An isoleucine on an exposed helix lay at the center of this site on copper-exporting P-type ATPase A from Enterobacteriaceae, with a strand and a loop alongside. The binder was an antibody Fv. All structures and changes in binding described here came from computation, not experiment.

Target sequence: MKIITLIACLLLPLWTQAANQKVVLDIQNMTCSLCVISVNQALRETDGVIKAKSSLKTRQAEAIVPEGFSTDTLLNAVAKTGYTATLNRIEPQ

Starting binder: VH: EVQLVESGGGVVQPGGSLRLSCAASGFDFSKFFMSWIRQAPGKGLEWVSGINYIGGPTYYRDSVKGRFTISRDNSRKTLYLQMNSLRAEDTAVYYCARLDFETDDDRSYTYWGQGTTVTVSS VL: DIVMTQTPLSLPVTPGEPASISCRSNQDLLLSDIGNLLEWYLQKPGQSPRLLIYKVSNRASGVPDRFSGSGAGTDFTLRISRVEAEDVGVYYCMQMTQLPFTFGQGTKVDIK

Structure prediction before any mutation:
């Protein structure tokens, strides 16, 4: 009875430490440093995003998230800034 | 000549409301990120809020989120700060500031108004 | 939030001598491929703040060349090569790398 409950609790942390993935987004019209700051902030404020950064040279944003994280959630977060994002790629971490 | 003139400050009780205005002239207001920056008596500068030039994204320091609303009217060349649920710690001089771009990559607050004073006291 | 820490908080000076103010952040101020977005402002007594230095080391228009900035990452310095009486006031560093933008506590420069 008590032993089964302890085993279940110990297994849950292993699931939450599953591999992360890097989601790369192409950002249309991100041509200024304030644009980069806005996109970074929107991604960082999204629940589940571990890290975010963006590049003016590539016009891309990167977010480190848990494996299986919804890419639509990231696209919607960027859309709230007034910039349009599309999924470029997902890379295992 | 670029000018920013704040108004709407005053004395208010805790829990009260004020609306600050910043009248802009001498430049194309619709092209600039605008901000409110405040300074409590005898204290340092504190960035409060910013708004993008098309009235889209707004940004706030955590201590004012949900209580303050920044807005702009580009046709009237005016920046606003609606302040609700005011607290004693909101007592400050409030500056209107324009974020300038010296080059594509360079950003700075080059132009500041004279400030308007908000006092929250019982 | 990025925390900016200035030292010293009070800096008495003698005119003609050099002065130096340190600004440290709790996070790297490098923004993407743009640079370190660290600025310096001066607020003279009874006045609104004035931009002195942007992006670490670039003097704003009309700022005398006795003002210079340096640093990278988390550690930045404003130097005044020869302090003049008109330089009295409170100096603030400010990071522009992430929202909310944040200032240091200020360094009051005053004549001894």

The prefixes H: and L: mark the binder's heavy and light chains, each numbered sequentially; unprefixed residues belong to the target. Initially, light-chain CDR1 reached from the helix to Ser54 through Lys57, light-chain CDR3 covered Ile37, and the heavy chain packed against Leu34. Each mutant was compared with its parent, the best design up to then.

Modeling suggested that, with arginine in place of L:Ser32, asparagine in place of L:Gln98 and glutamine in place of L:Phe101, the binder lost affinity. The original residues had hydrogen-bonded to the Ser54 backbone and Arg44, and packed on Ile37, respectively. No reliable pose emerged, and no single mutation could be blamed.

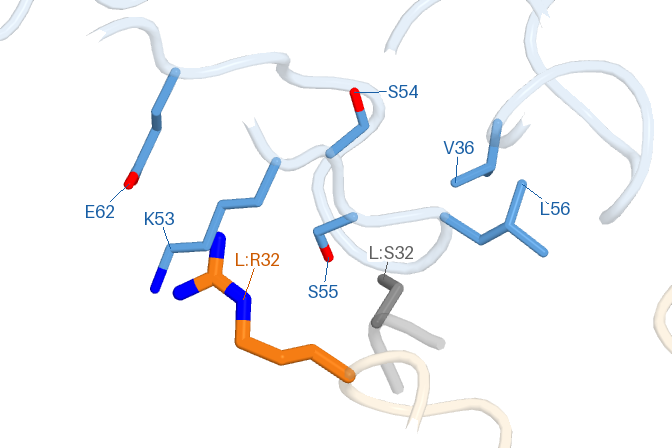
Arginine (orange) in place of L:Ser32 (gray), overlaid on the parent's pose, with target residues including Lys53 and Ser54 in blue. Only one of the repeated predictions is pictured each time, with dashes for its possible hydrogen bonds; some don't hold up in repeat predictions, and the text doesn't count them.

Introducing serine in place of H:Thr103, aspartate in place of L:Leu30 and glycine in place of L:Ser32 increased the predicted affinity. Where leucine had made no lasting contact, L:Asp30 formed a salt bridge with Lys53 and a hydrogen bond from its backbone to Arg44. The glycine gave up serine's bond to Ser54, and H:103 remained out of contact. The pose shifted, trading heavy-chain contacts with Ser38, Glu45 and Thr81 for backbone bonds from L:Asp28 to Arg44 and L:Leu31 to Ser54. Charge pairing plausibly helped, although no mutation was tested alone. This mutant became the parent.

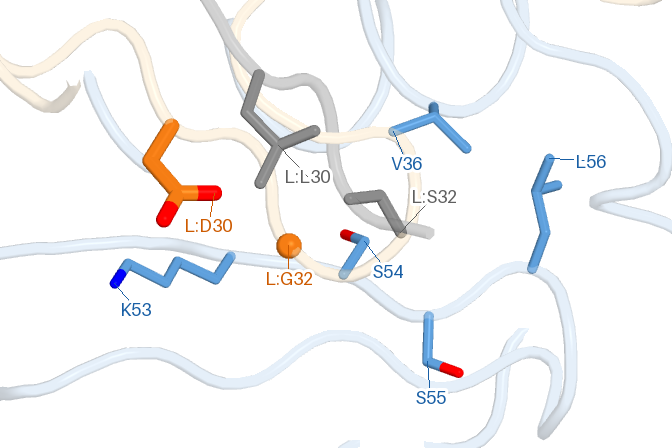
Aspartate in place of L:Leu30 and glycine in place of L:Ser32, near Lys53 and Ser54.

With glutamine in place of H:Arg107, glutamate in place of L:Asp33 and methionine in place of L:Leu37, the predicted affinity fell sharply. In the parent, H:Arg107 grazed Ser33, L:Leu37 packed on Ile37, and L:Asp33 hydrogen-bonded along Ser54 through Lys57. A longer acid might have misfitted that network, but the complex could not be modeled with confidence.

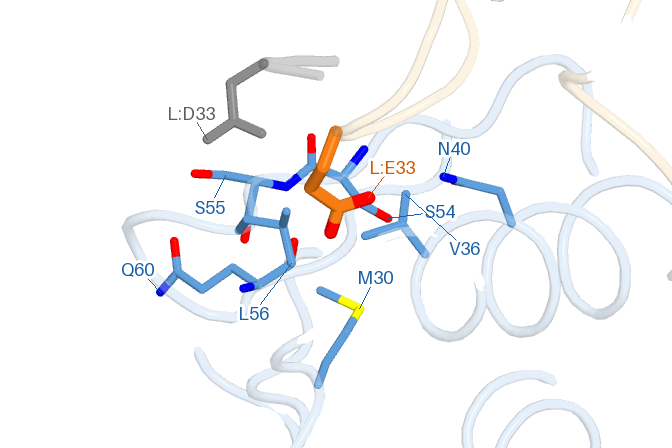
Glutamate in place of L:Asp33, overlaid on the parent's pose near Ser54, Ser55 and Leu56.

Modeling suggested that leucine in place of H:Phe33, tyrosine in place of L:Asp30 and aspartate in place of L:Thr97 weakened binding. The phenylalanine had rested on Leu34, and the threonine had brushed Ile37 and Arg44. The new pose was uncertain, though tyrosine could not have preserved the salt bridge to Lys53.

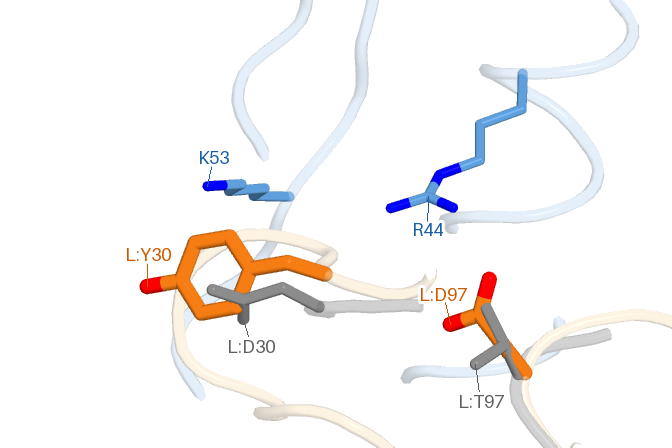
Tyrosine in place of L:Asp30 and aspartate in place of L:Thr97, overlaid on the parent's pose beside Arg44 and Lys53.

Introducing threonine in place of H:Arg107 and tyrosine in place of L:Asp33 greatly decreased the predicted affinity. No dependable pose was found. Since the arginine had scarcely reached Ser33, losing the aspartate's hydrogen bonds seemed the likelier cause.

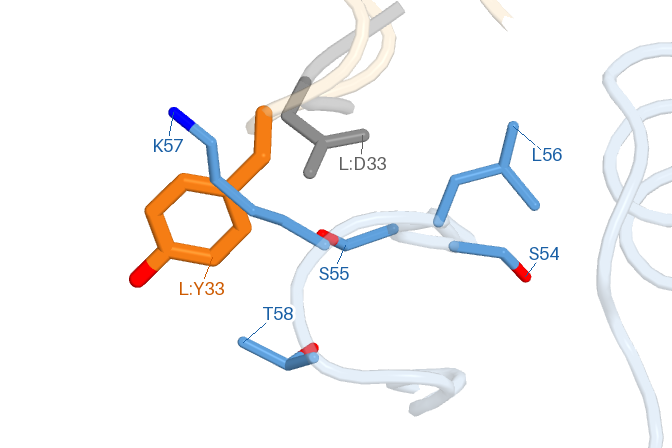
Tyrosine in place of L:Asp33, beside Ser54 through Thr58.

With tyrosine in place of L:Leu99, the predicted affinity rose markedly. This CDR3 position kept its backbone hydrogen bond to Gln41 and now also packed on Ile37. The broad ring probably buried hydrophobic helix surface that leucine had left uncovered in the parent. The tyrosine was carried forward.

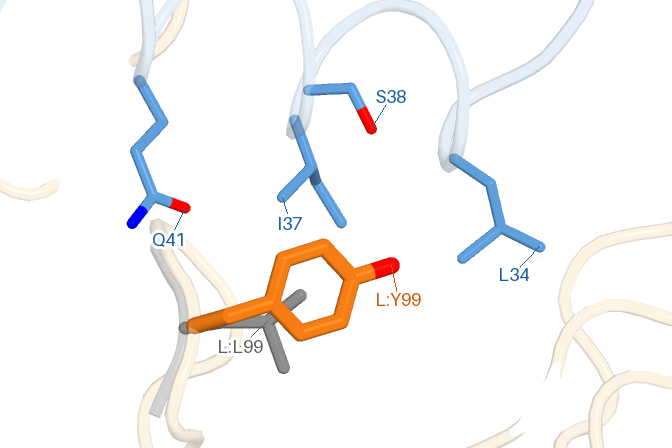
Tyrosine in place of L:Leu99, near Ile37 and Gln41.

Modeling suggested that, with asparagine in place of H:Gly55, the binder retained about the same affinity. Neither residue at this CDR2 position made steady contact with the target, and the glycine was kept.

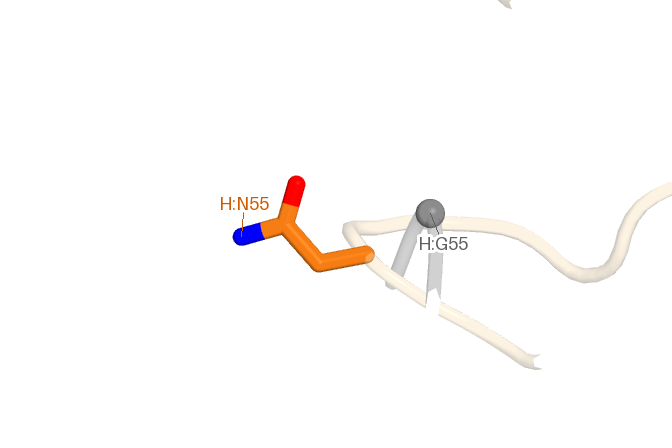
Asparagine in place of H:Gly55, with no target residue near enough to show.

Introducing tryptophan in place of L:Gly32 decreased the predicted affinity. Whereas glycine had only skimmed Lys53 and Ser54, the indole packed on both, and on Ser55 and Glu62. H:Tyr59 also regained a hydrogen bond to Ser38. However, L:Asp28 and L:Asp30 lost their backbone bonds to Arg44, suggesting that the added bulk displaced more valuable contacts.

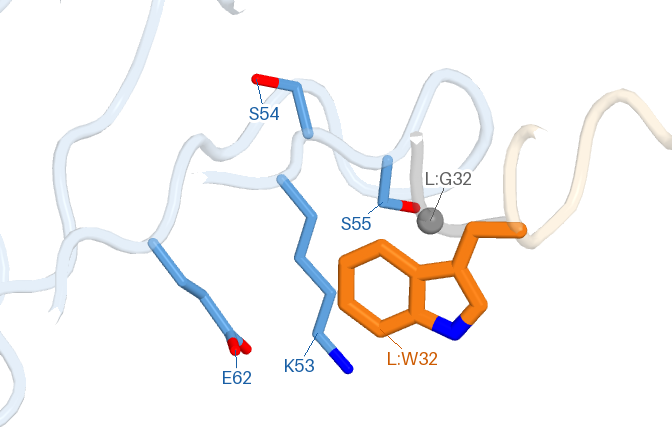
Tryptophan in place of L:Gly32, beside Lys53, Ser54, Ser55 and Glu62.

With glutamate in place of L:Thr97, the predicted affinity fell steeply. Threonine had lightly touched Ile37 and Arg44; glutamate only grazed Ile37 and formed no salt bridge with the arginine. The pose shifted, adding contacts with Ser33, Gln41 and Lys57 but again breaking the CDR1 backbone bonds to Arg44. A nearby positive charge was apparently not enough to accommodate an acid.

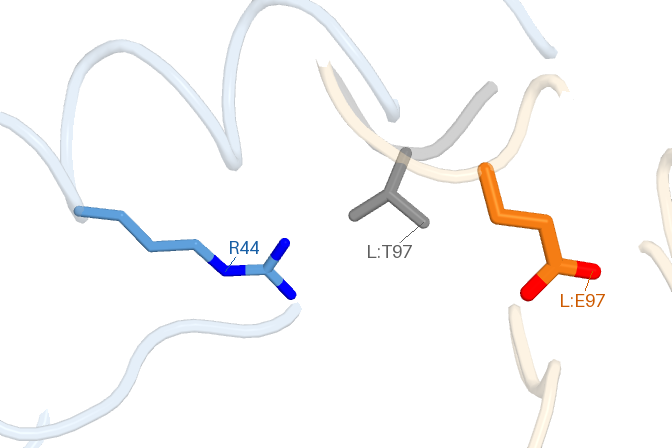
Glutamate in place of L:Thr97, near Arg44.

Modeling suggested that tryptophan in place of L:Ile34 and tyrosine in place of L:Phe101 cost the binder much of its affinity. The isoleucine had nestled against Ser33, Val36 and Leu56, and the phenylalanine against Ile37. Either enlargement might have crowded a snug fit, but the pose was too uncertain to tell.

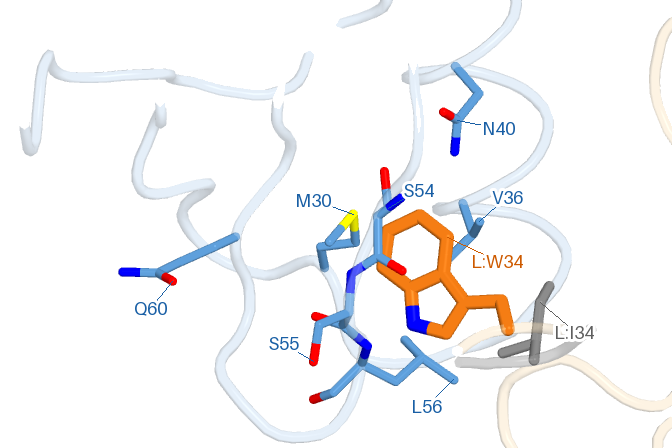
Tryptophan in place of L:Ile34, overlaid on the parent's pose near Val36 and Leu56.

Introducing serine in place of L:Tyr99 greatly decreased the predicted affinity. The backbone bond to Gln41 survived, while the packing on Ile37 vanished. Leucine and serine had thus both kept the bond yet fared much worse than tyrosine, pointing to the ring's packing as its advantage.

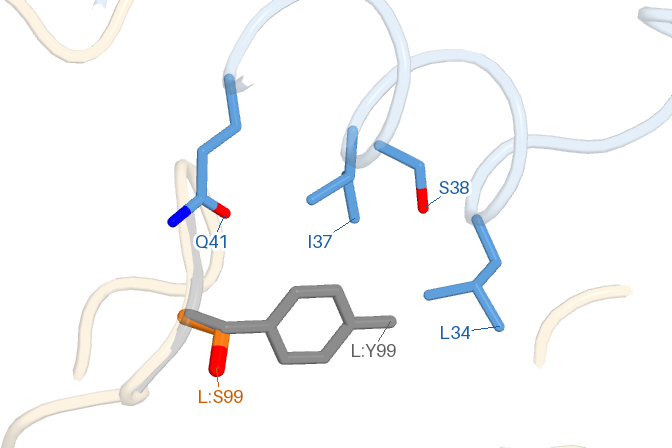
Serine in place of L:Tyr99, near Ile37 and Gln41.

With alanine in place of H:Asn52 and glycine in place of H:Ser108, the predicted affinity rose. Neither position held a steady target contact before or after, but H:Asp106 gained a hydrogen bond to Ser33. The smaller residues may have let the heavy-chain loops settle differently, an indirect effect that could not be assigned to either. Both were retained in the new parent.

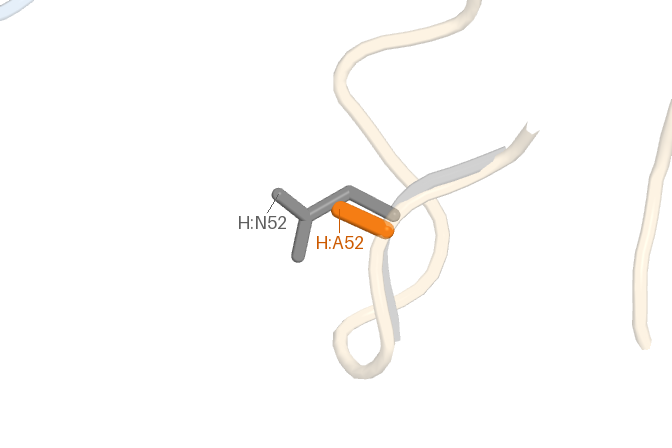
Alanine in place of H:Asn52, with no target residue within range of the view.

Modeling suggested that, with tyrosine in place of L:Leu31, the binder lost a great deal of affinity. Leucine had packed on Val36 and Asn40 and paired its backbone with Ser54. Tyrosine kept Asn40 and hydrogen-bonded to Arg44, but abandoned Val36 and Ser54, and L:Phe101 came off Ile37. The ring was probably too large to sit between helix and strand.

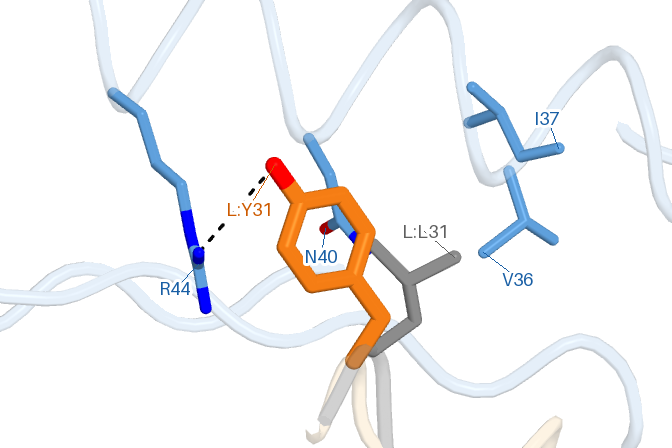
Tyrosine in place of L:Leu31, near Val36, Asn40 and Arg44.

Introducing valine in place of H:Asp106, glutamate in place of L:Gly32 and serine in place of L:Thr97 sharply decreased the predicted affinity. Valine packed on Ser33 without aspartate's hydrogen bond, and serine grazed only Ile37. Glutamate gained a salt bridge with Lys53, and the heavy chain added packing on Thr31, Cys32 and Leu34, but the CDR1 backbone bonds to Arg44 were lost. The gains apparently could not offset the broken bonds.

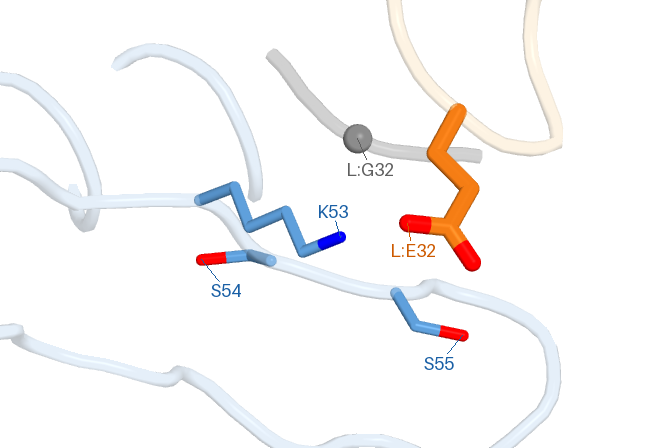
Glutamate in place of L:Gly32, beside Lys53, Ser54 and Ser55.

With valine in place of L:Met96, the predicted affinity held roughly steady. Both hydrophobic side chains made only glancing contact with Ile37, so little was exchanged. The methionine stayed.

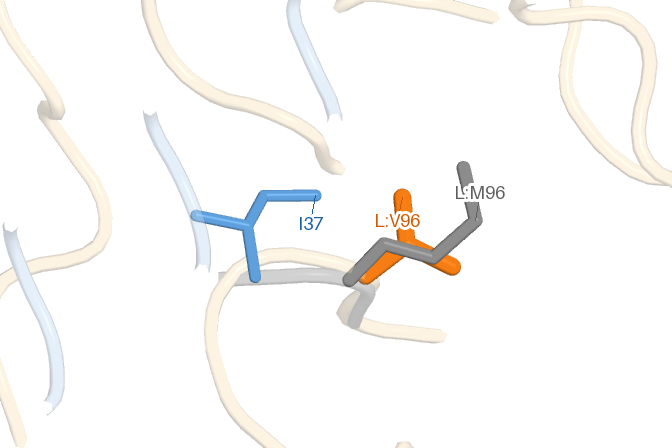
Valine in place of L:Met96, near Ile37.

Modeling suggested that glutamine in place of L:Asp30, asparagine in place of L:Leu31 and tyrosine in place of L:Gly32 weakened binding severely. Glutamine lost the Lys53 salt bridge and merely brushed Arg44. Asparagine hydrogen-bonded to Asn40 but left Val36, while tyrosine packed on Lys53. Both L:31 and L:Asp33 lost their backbone pairing with Ser54, suggesting that the loop had loosened from the strand.

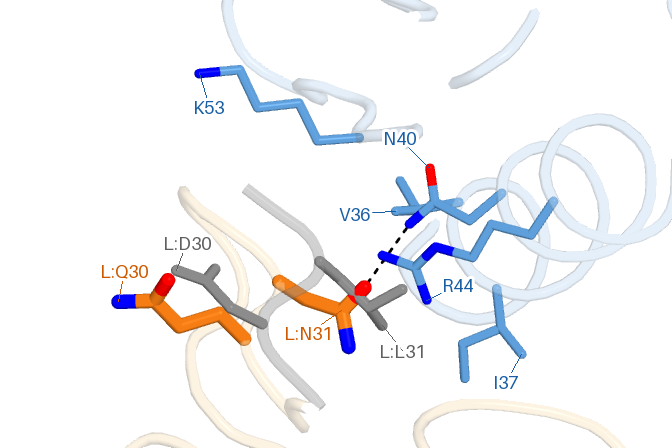
Glutamine in place of L:Asp30 and asparagine in place of L:Leu31, near Val36, Asn40, Arg44 and Lys53.

The best design therefore carried H:Ala52, H:Ser103, H:Gly108, L:Asp30, L:Gly32 and L:Tyr99. Its interface was modeled with confidence, and its predicted binding was far stronger than that of the starting antibody.

Final binder: VH: EVQLVESGGGVVQPGGSLRLSCAASGFDFSKFFMSWIRQAPGKGLEWVSGIAYIGGPTYYRDSVKGRFTISRDNSRKTLYLQMNSLRAEDTAVYYCARLDFESDDDRGYTYWGQGTTVTVSS VL: DIVMTQTPLSLPVTPGEPASISCRSNQDLDLGDIGNLLEWYLQKPGQSPRLLIYKVSNRASGVPDRFSGSGAGTDFTLRISRVEAEDVGVYYCMQMTQYPFTFGQGTKVDIK

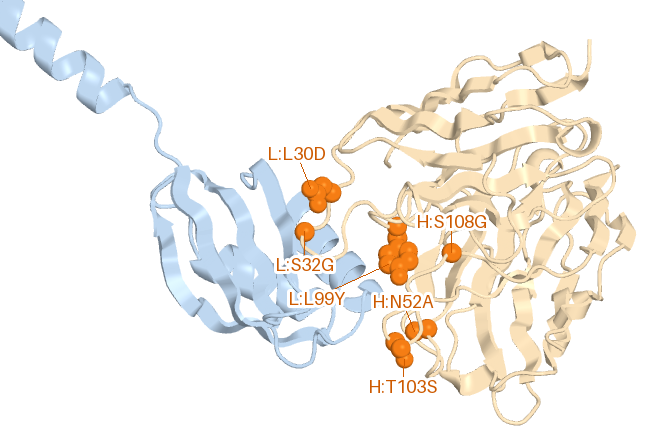
The final complex, with the target pale blue, the binder pale orange and the side chains changed from the start as orange spheres.

The predictions favored hydrophobic cover for the helix and precise polar pairing beside it. Ile37 was best covered by an aromatic ring at L:99, the clearest single gain, alongside L:Phe101 and L:Leu37. Val36 suited the aliphatic L:Leu31 and L:Ile34, while H:Phe33 and H:Phe101 covered Leu34. Short acids served the polar edges: L:Asp30 at Lys53, L:Asp33 along Ser54 through Lys57, and H:Asp106 at Ser33, although each was altered only in combination with other mutations. Glycine at L:32 appeared to leave room for the CDR1 backbone to bond with Arg44 and Ser54. The models disfavored bulk at L:31 or L:32, glutamate at L:97, a small side chain at L:99, and new contacts gained at the expense of those backbone bonds.